Residue replacements in a minibinder designed against an Agromyces DUF2255 family protein

The starting design was a helical minibinder of 69 residues, modelled against a DUF2255 family protein from Agromyces. All structures and changes in binding described here were computed, and none was measured in the laboratory.

Target sequence: MATDDDLTEFLRVTDVVRIVTTTRDGRTIATPIWAVDVDGASFIRSEYGHDAKWFRRATRNPGVGFETPAGIRAVELQVIDGADPLEAAVDEALRAKYGHRRASLAAMLTPLAHGTTQRVVPLGRPL

Starting binder sequence: DLEAEVREILRDDPDVDKGGVAAAVAASAADGDPEGQVRELRDELRRMGVDPATVRRKLRELRRRLRRQ

The predicted pose of the binder on its target:
């Protein structure tokens, strides 16, 4: 709980976070992305939709995490049903955290981006 | 503005999250430090594994746009 709370709080308060994804040959790649909190759960989206290479690595290959000051922390990503009211709550969290980044925010609120919303589940261990 | 310039430079690259990279550059370098802005974009692209020729081309484009500001 404490370790999971630390990662969740880091993702909530940190402006730009870096998702670490793994290639098929075992290399890791850190990509700057956005993360938001809804009721103590962390969420991410891909502005470029399912075609973003970081998103494809994150959803198709094992080994996903986030860089933190304490090291890279492992997570699991879980798909959200597009009809879920949670999608609207994620929209509001994005507006609240990133309202000052207007063009990028607009791209995150499109149907393309909605189809990629993932819940971030801490695994409680290093990647 | 810097974020808009970075987003335009990255418009056709599915390897990056344009919003994330634009935000990272803006957060790490001041408006009056164009070489710092170029350096931060270079560092982000290199960390993402973007090939060196593409990195060089995008940095040249950013420098060009920054001279117009």
């Amino acid at each position: 709980m404490a370790t999971d709370d630390d990662l969740t709080e880091f993702l909530r308060v940190t402006d730009v976070v870096r998702i670490v994804t793994t290639t098929r040959d075992g290399r890791t790649i850190a990509t700057p992305i956005w993360a938001v909190d809804v009721d103590g759960a962390s969420f991410i989206r891909s502005e470029y939709g399912h075609d973003a290479k970081w998103f494809r690595r994150a959803t198709r290959n094992p080994g996903v995490g986030f860089e933190t000051p304490a090291g890279i922390r492992a997570v699991e990503l879980q798909v959200i049903d597009g009809a879920d009211p949670l999608e609207a709550a994620v929209d509001e969290a994005l507006r609240a955290k990133y309202g000052h980044r207007r063009a990028s925010l607009a791209a995150m609120l499109t149907p393309l981006a909605h189809g990629t919303t993932q819940r971030v589940v801490p695994l409680g261990r290093p990647l | 503005d810097l974020e808009a310039e970075v987003r335009e430079i990255l418009r056709d690259d599915p390897d990056v999250d344009k919003g994330g990279v634009a935000a990272a550059v803006a957060a790490s370098a001041a408006d009056g430090d164009p070489e710092g802005q170029v350096r931060e974009l270079r560092d982000e692209l290199r960390r993402m594994g973007v090939d060196p020729a593409t990195v060089r081309r995008k940095l040249r484009e950013l420098r060009r746009r920054l001279r117009r500001q």

In the binder's first helix, E3 and R7 formed salt bridges with target R101 and E47, respectively. The following loop laid P14 against target Y48, D15 against target K53 and D17 against target I33, close to target E47. In the second helix, K18 paired with target E47 and V21 rested on target P32. In the third, E44 paired with target R18, R47 lay near that same arginine, and M48 covered target T31 and P32. Each round altered the best binder so far, called the template.

Round 1 changed E to R at position 44, where the glutamate had formed a salt bridge with target R18. Our model estimated that this replacement greatly diminished binding, and the starting design remained the template. The variant had no reliable placement on the target, probably because an attractive pair had become two repelling arginines.

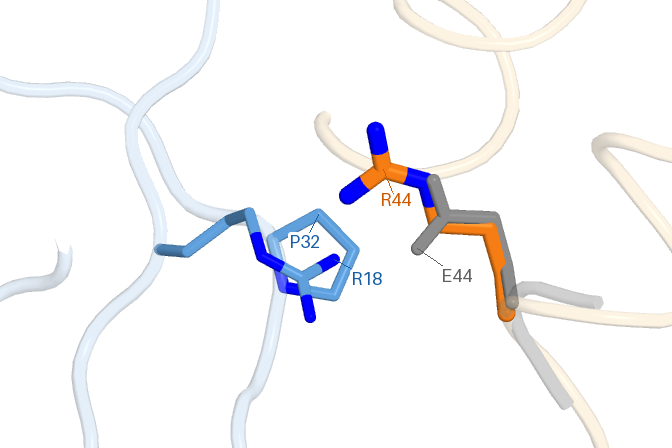
E to R at binder position 44 near target R18 and P32, with the old side chain in gray, the new one in orange and target residues in blue. Here and below, any dashes link polar atoms that lie close in one sampled model; the discussion ignores those that don't recur across predictions.

Round 2 changed G to P at position 20, early in the second helix, where the glycine had only grazed target V16, P32, I33 and W34. The model indicated that this strengthened the interface, and the variant became the template. The proline settled against target P32, I33, W34 and M108, while binder D17 left target I33 and hydrogen-bonded to the backbone of target E47. The ring probably filled a nonpolar hollow, and proline is often tolerated in the first turn of a helix.

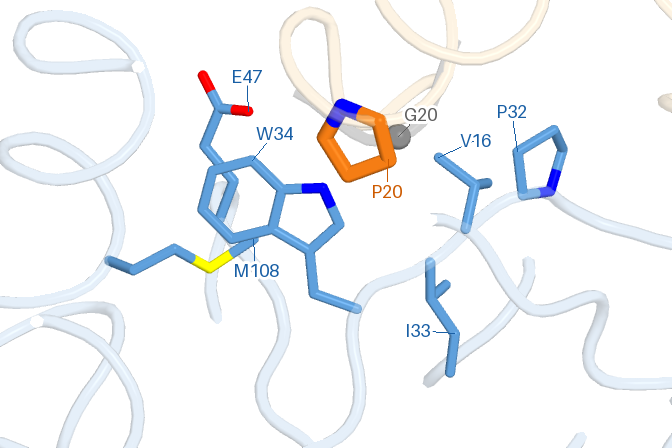
G to P at binder position 20, with target V16, P32, I33, W34 and M108.

Round 3 combined L to Q at position 10, V to T at 16, A to I at 23 and R to W at 47. Binder L10 and V16 had made no lasting target contact, A23 had touched target R101, and R47 had paired with target E67 near target R18. With these replacements, the binder was predicted to hold the target far less firmly, and the template was kept. No dependable complex emerged, and no single replacement could be blamed.

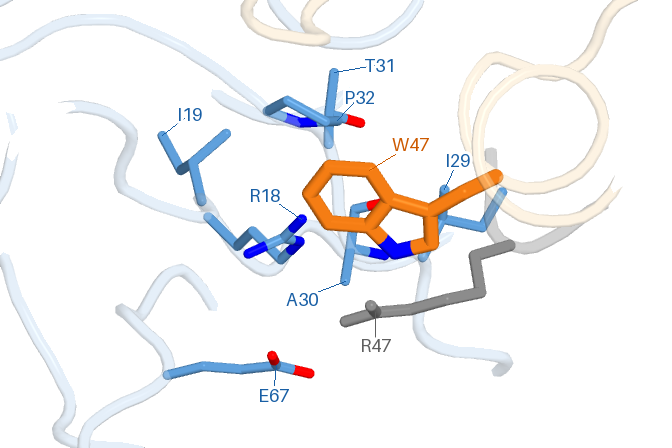
R to W at binder position 47, overlaid on the template's pose near target R18, A30 and E67.

Round 4 changed G to Y at position 19 and E to K at 44. The glycine had lightly touched target W34, E47 and S104, and the glutamate had paired with target R18. Per the model, binding moved sharply downward, so neither was retained. The binder could not be placed with confidence. Charge reversal at 44 may have sufficed, as in round 1, leaving the tyrosine's effect unknown.

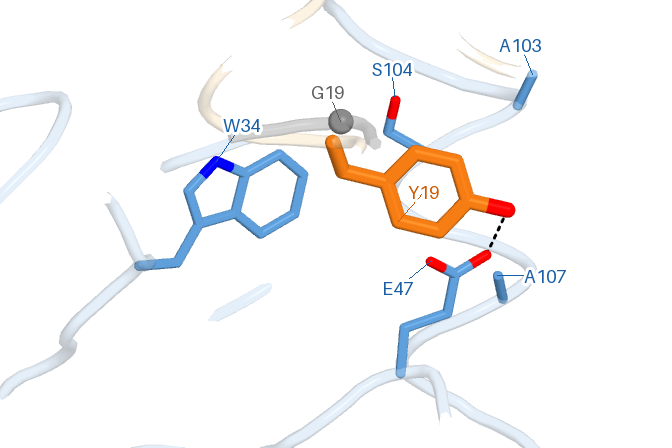
G to Y at binder position 19, with target W34, E47 and S104.

Round 5 changed A to W at position 23, where the second helix met target R101. The variant's predicted grip was looser than before, and it was set aside. The tryptophan reached target D15 and V16 as well as R101, while binder R7 lost contact with target A103. The large ring may have shifted the binder, at a cost that its added contacts did not repay.

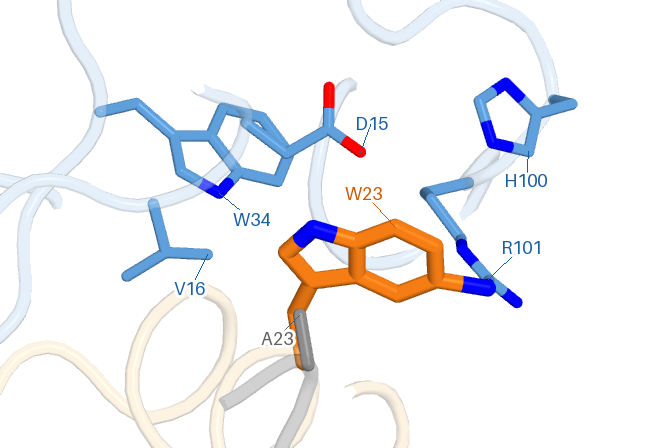
A to W at binder position 23, with target D15, V16 and R101.

Round 6 changed R to L at position 7 and V to F at 16. The arginine had touched target A103 and hydrogen-bonded to target S104, whereas the loop valine had no steady target partner. Our model estimated that the pair greatly boosted binding, and both entered the template. Binder L7 only brushed target S104, and F16 only brushed target T31, E47, Y48 and W54. Elsewhere, binder E3 and D17 gained contact with target R101 and M108, respectively, and binder K18 hydrogen-bonded to target Y48. The benefit may have been indirect, through a better seated loop, and could not be assigned to either replacement.

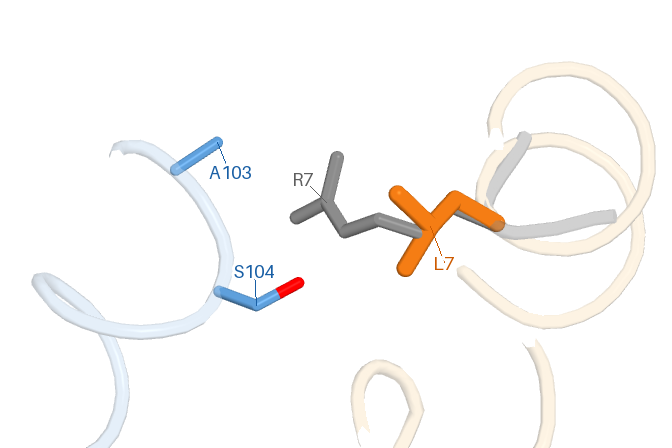
R to L at binder position 7, with target A103 and S104.

Round 7 combined D to L at position 13, P to A at 14, K to T at 18 and A to V at 24. Binder D13 had grazed target Y48, P14 had rested on it, K18 had bonded to target E47 and Y48, and A24 had touched target P32. With these replacements, the modelled binder held the target more firmly, and all four were carried forward. Binder T18 hydrogen-bonded to target E47 in place of the salt bridge, V24 reached target V16 and P32, A14 stayed on target Y48, and L13 made no steady contact. Binder R11 gained a backbone hydrogen bond to target Y48. Fuller nonpolar packing plausibly helped, although the contributions were not separated.

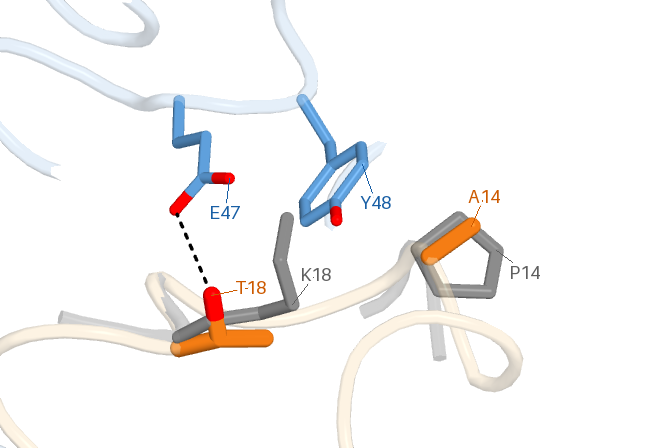
K to T at binder position 18 and P to A at 14, with target E47 and Y48.

Round 8 combined D to Q at position 15, D to F at 17, V to N at 21 and M to W at 48. The aspartates had hydrogen-bonded to the target backbone at K53 and E47, respectively, while binder V21 and M48 had both rested on target P32. Per the model, binding fell steeply, and the template stood. No credible pose was found, perhaps because polar anchors and nonpolar packing were disturbed together.

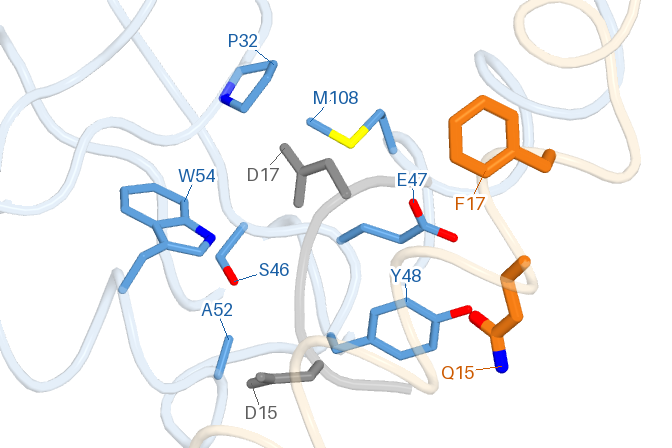
D to F at binder position 17 and D to Q at 15, overlaid on the template's pose near target E47, Y48 and W54.

Round 9 combined A to K at position 14, T to K at 18, V to W at 24 and R to L at 47. On the target, the alanine had contacted Y48, the threonine E47, and the valine V16 and P32, while the arginine lay near R18. The variant's computed grip was looser than before, and it was dropped. Binder K18 regained its salt bridge with target E47, W24 reached target R18, and L47 removed a like-charge pairing, but binder R11 and D15 lost hydrogen bonds to target Y48 and K53. Those losses may have outweighed the gains.

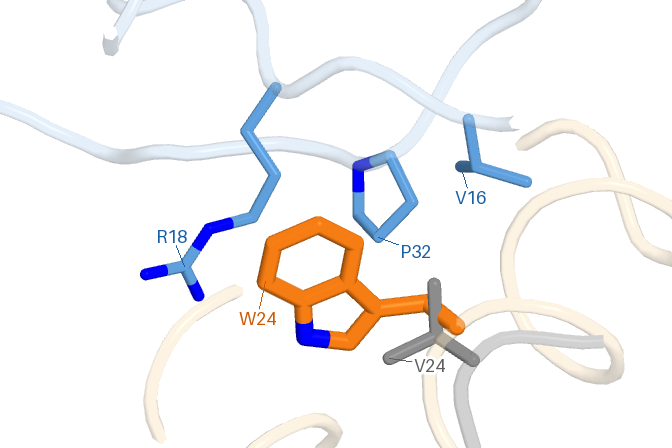
V to W at binder position 24, with target V16, R18 and P32.

Round 10 changed A to L at position 14, the loop residue resting on target Y48. The model indicated that this greatly weakened the interface, so alanine was kept. Leucine still touched target Y48, but the backbone hydrogen bond between binder R11 and that tyrosine disappeared. Extra bulk may have fitted poorly, although the contacts did not fully explain so large a loss.

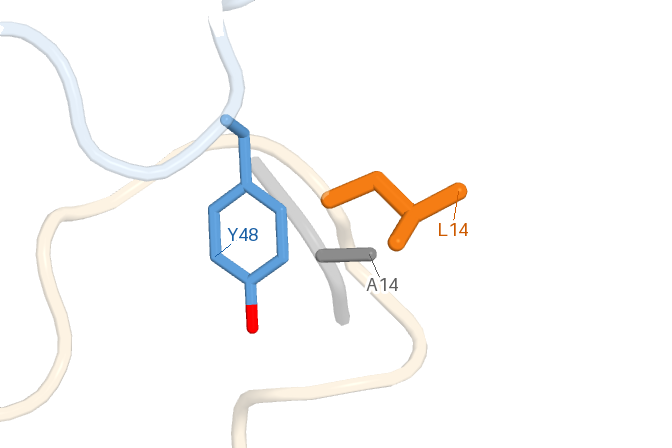
A to L at binder position 14, with target Y48.

Round 11 changed P to Q at position 20, where the proline had nestled against target V16, P32, I33 and W34. With glutamine, the binder was predicted to hold the target much less firmly, and proline stayed. Contact with target V16 was lost, as were backbone-mediated hydrogen bonds at binder R11, D15 and T18. Together with round 2, this suggested that the rigid ring both filled the site and positioned its neighbours in a way that glycine and glutamine did not.

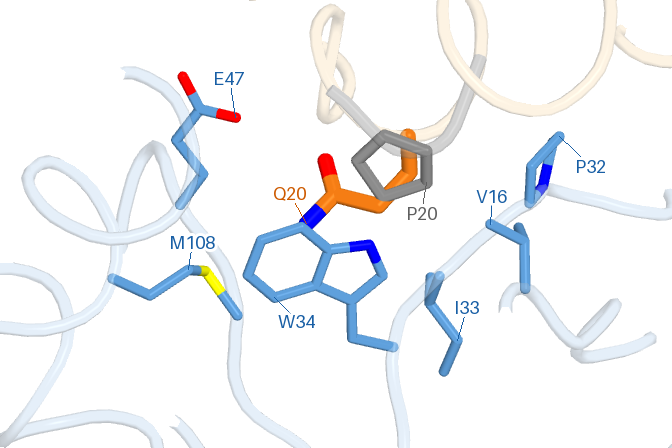
P to Q at binder position 20, with target V16, P32, I33 and W34.

Round 12 combined A to W at position 14, F to I at 16, T to K at 18 and A to E at 23. Binder A14 had rested on target Y48 and T18 had bonded to target E47, while F16 had skimmed the target around those residues and A23 had skimmed target V16 and R101. Per the model, binding moved far downward, and the template was unchanged. Binder E23 gained a salt bridge with target R101 and a hydrogen bond to target W34, but approached the like charge of target D15. That repulsion or the bulk at 14 could have contributed.

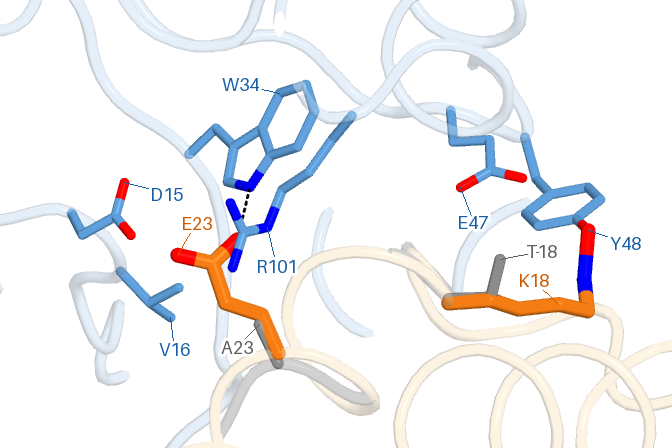
A to E at binder position 23 and T to K at 18, with target D15, W34, E47, Y48 and R101.

Round 13 combined A to M at position 14, D to V at 17, P to Q at 20 and V to W at 24. The first two had contacted target Y48 and E47, respectively, and the others the patch around target V16 and P32. The variant's predicted grip was far looser, and it was discarded. It had no trustworthy pose. Glutamine at 20 had already been costly alone, so little could be inferred about the rest.

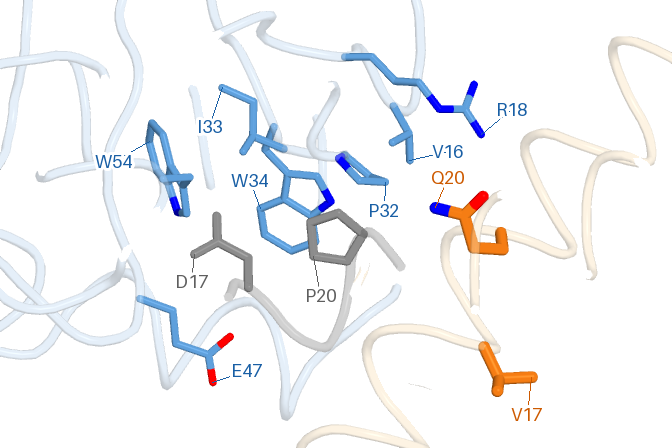
D to V at binder position 17 and P to Q at 20, overlaid on the template's pose near target P32, I33, W34 and E47.

Round 14 changed D to K at position 17, where the aspartate had hydrogen-bonded to the backbone of target E47 despite their like charges. Our model estimated that lysine severely diminished binding, and aspartate was retained. Although the charges now looked complementary, no reliable complex was obtained. The short hydrogen-bond acceptor probably mattered more than the nearby repulsion.

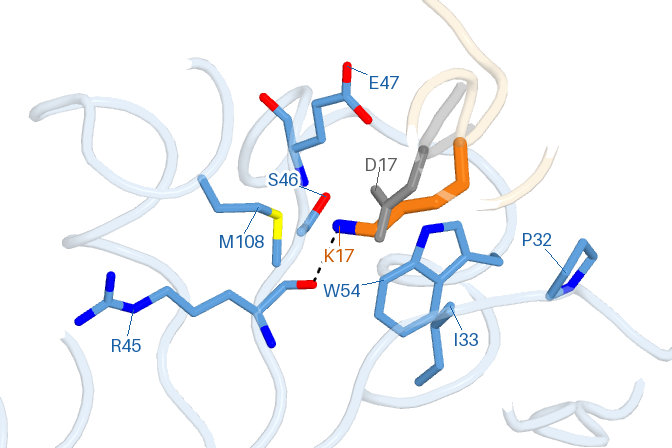
D to K at binder position 17, with target R45, S46, E47 and W54.

Round 15 changed D to H at position 15 and R to M at 47. The aspartate had touched target K53 and bonded to its backbone, and the arginine had sat near target R18. The model indicated a weakened interface, and neither replacement was adopted. Binder H15 still contacted target K53, M47 only grazed target R18, I29 and A30, and E44 lost contact with target P32. The contacts offered no clear cause.

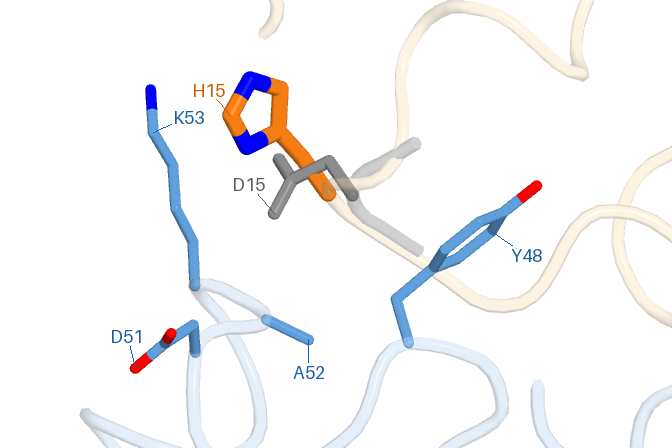
D to H at binder position 15, with target Y48, D51, A52 and K53.

Round 16 combined D to G at position 15, D to R at 17, A to R at 23 and R to S at 47. The aspartates had bonded to the target backbone, the alanine had brushed target V16 and R101, and the arginine had neighboured target R18. With these replacements, the binder was expected to hold the target far less firmly, and the template was kept. Its placement was uncertain, as in every variant lacking binder D17, although the other replacements may have contributed.

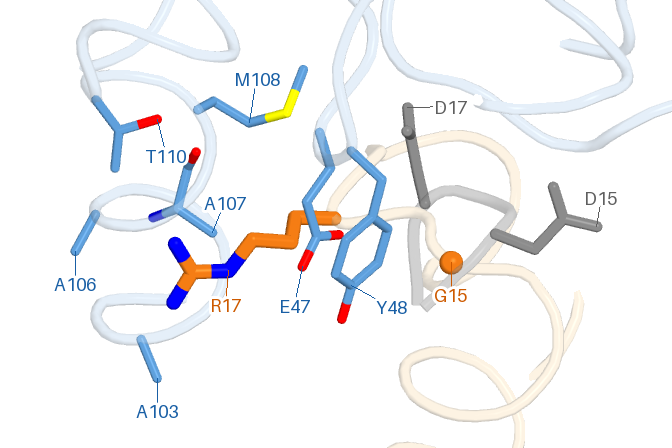
D to R at binder position 17 and D to G at 15, overlaid on the template's pose near target E47, Y48 and M108.

The best design overall was the template from round 7, which carried L7, L13, A14, F16, T18, P20 and V24 as its replacements. Its interface was modelled with confidence, and its predicted binding was far better than that of the start.

Final binder sequence: DLEAEVLEILRDLADFDTGPVAAVVAASAADGDPEGQVRELRDELRRMGVDPATVRRKLRELRRRLRRQ

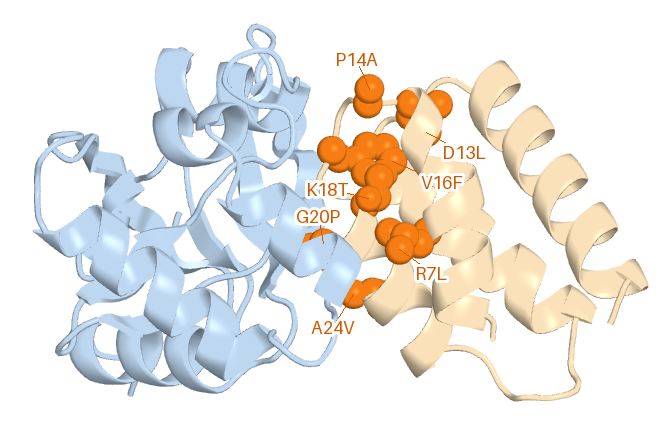
The whole final complex, with the target in pale blue, the binder in pale orange and side chains that differ from the start as orange spheres.

Taken together, the predictions favored compact nonpolar side chains over target V16, P32, I33 and W34. Proline at binder position 20 had the clearest support, with V21, V24 and M48 extending the packing around target P32. They also favored glutamate at 44 opposite target R18, aspartate at 17 against the backbone of target E47, and a small alanine at 14 beside target Y48. Binder L7 and F16 were supported only as a pair, and L13, T18 and V24 only within a group. The predictions argued against positive charge at binder positions 17 and 44, bulky side chains at 14 and 23, and a flexible residue at 20. Added contacts or salt bridges did not by themselves ensure better predicted binding.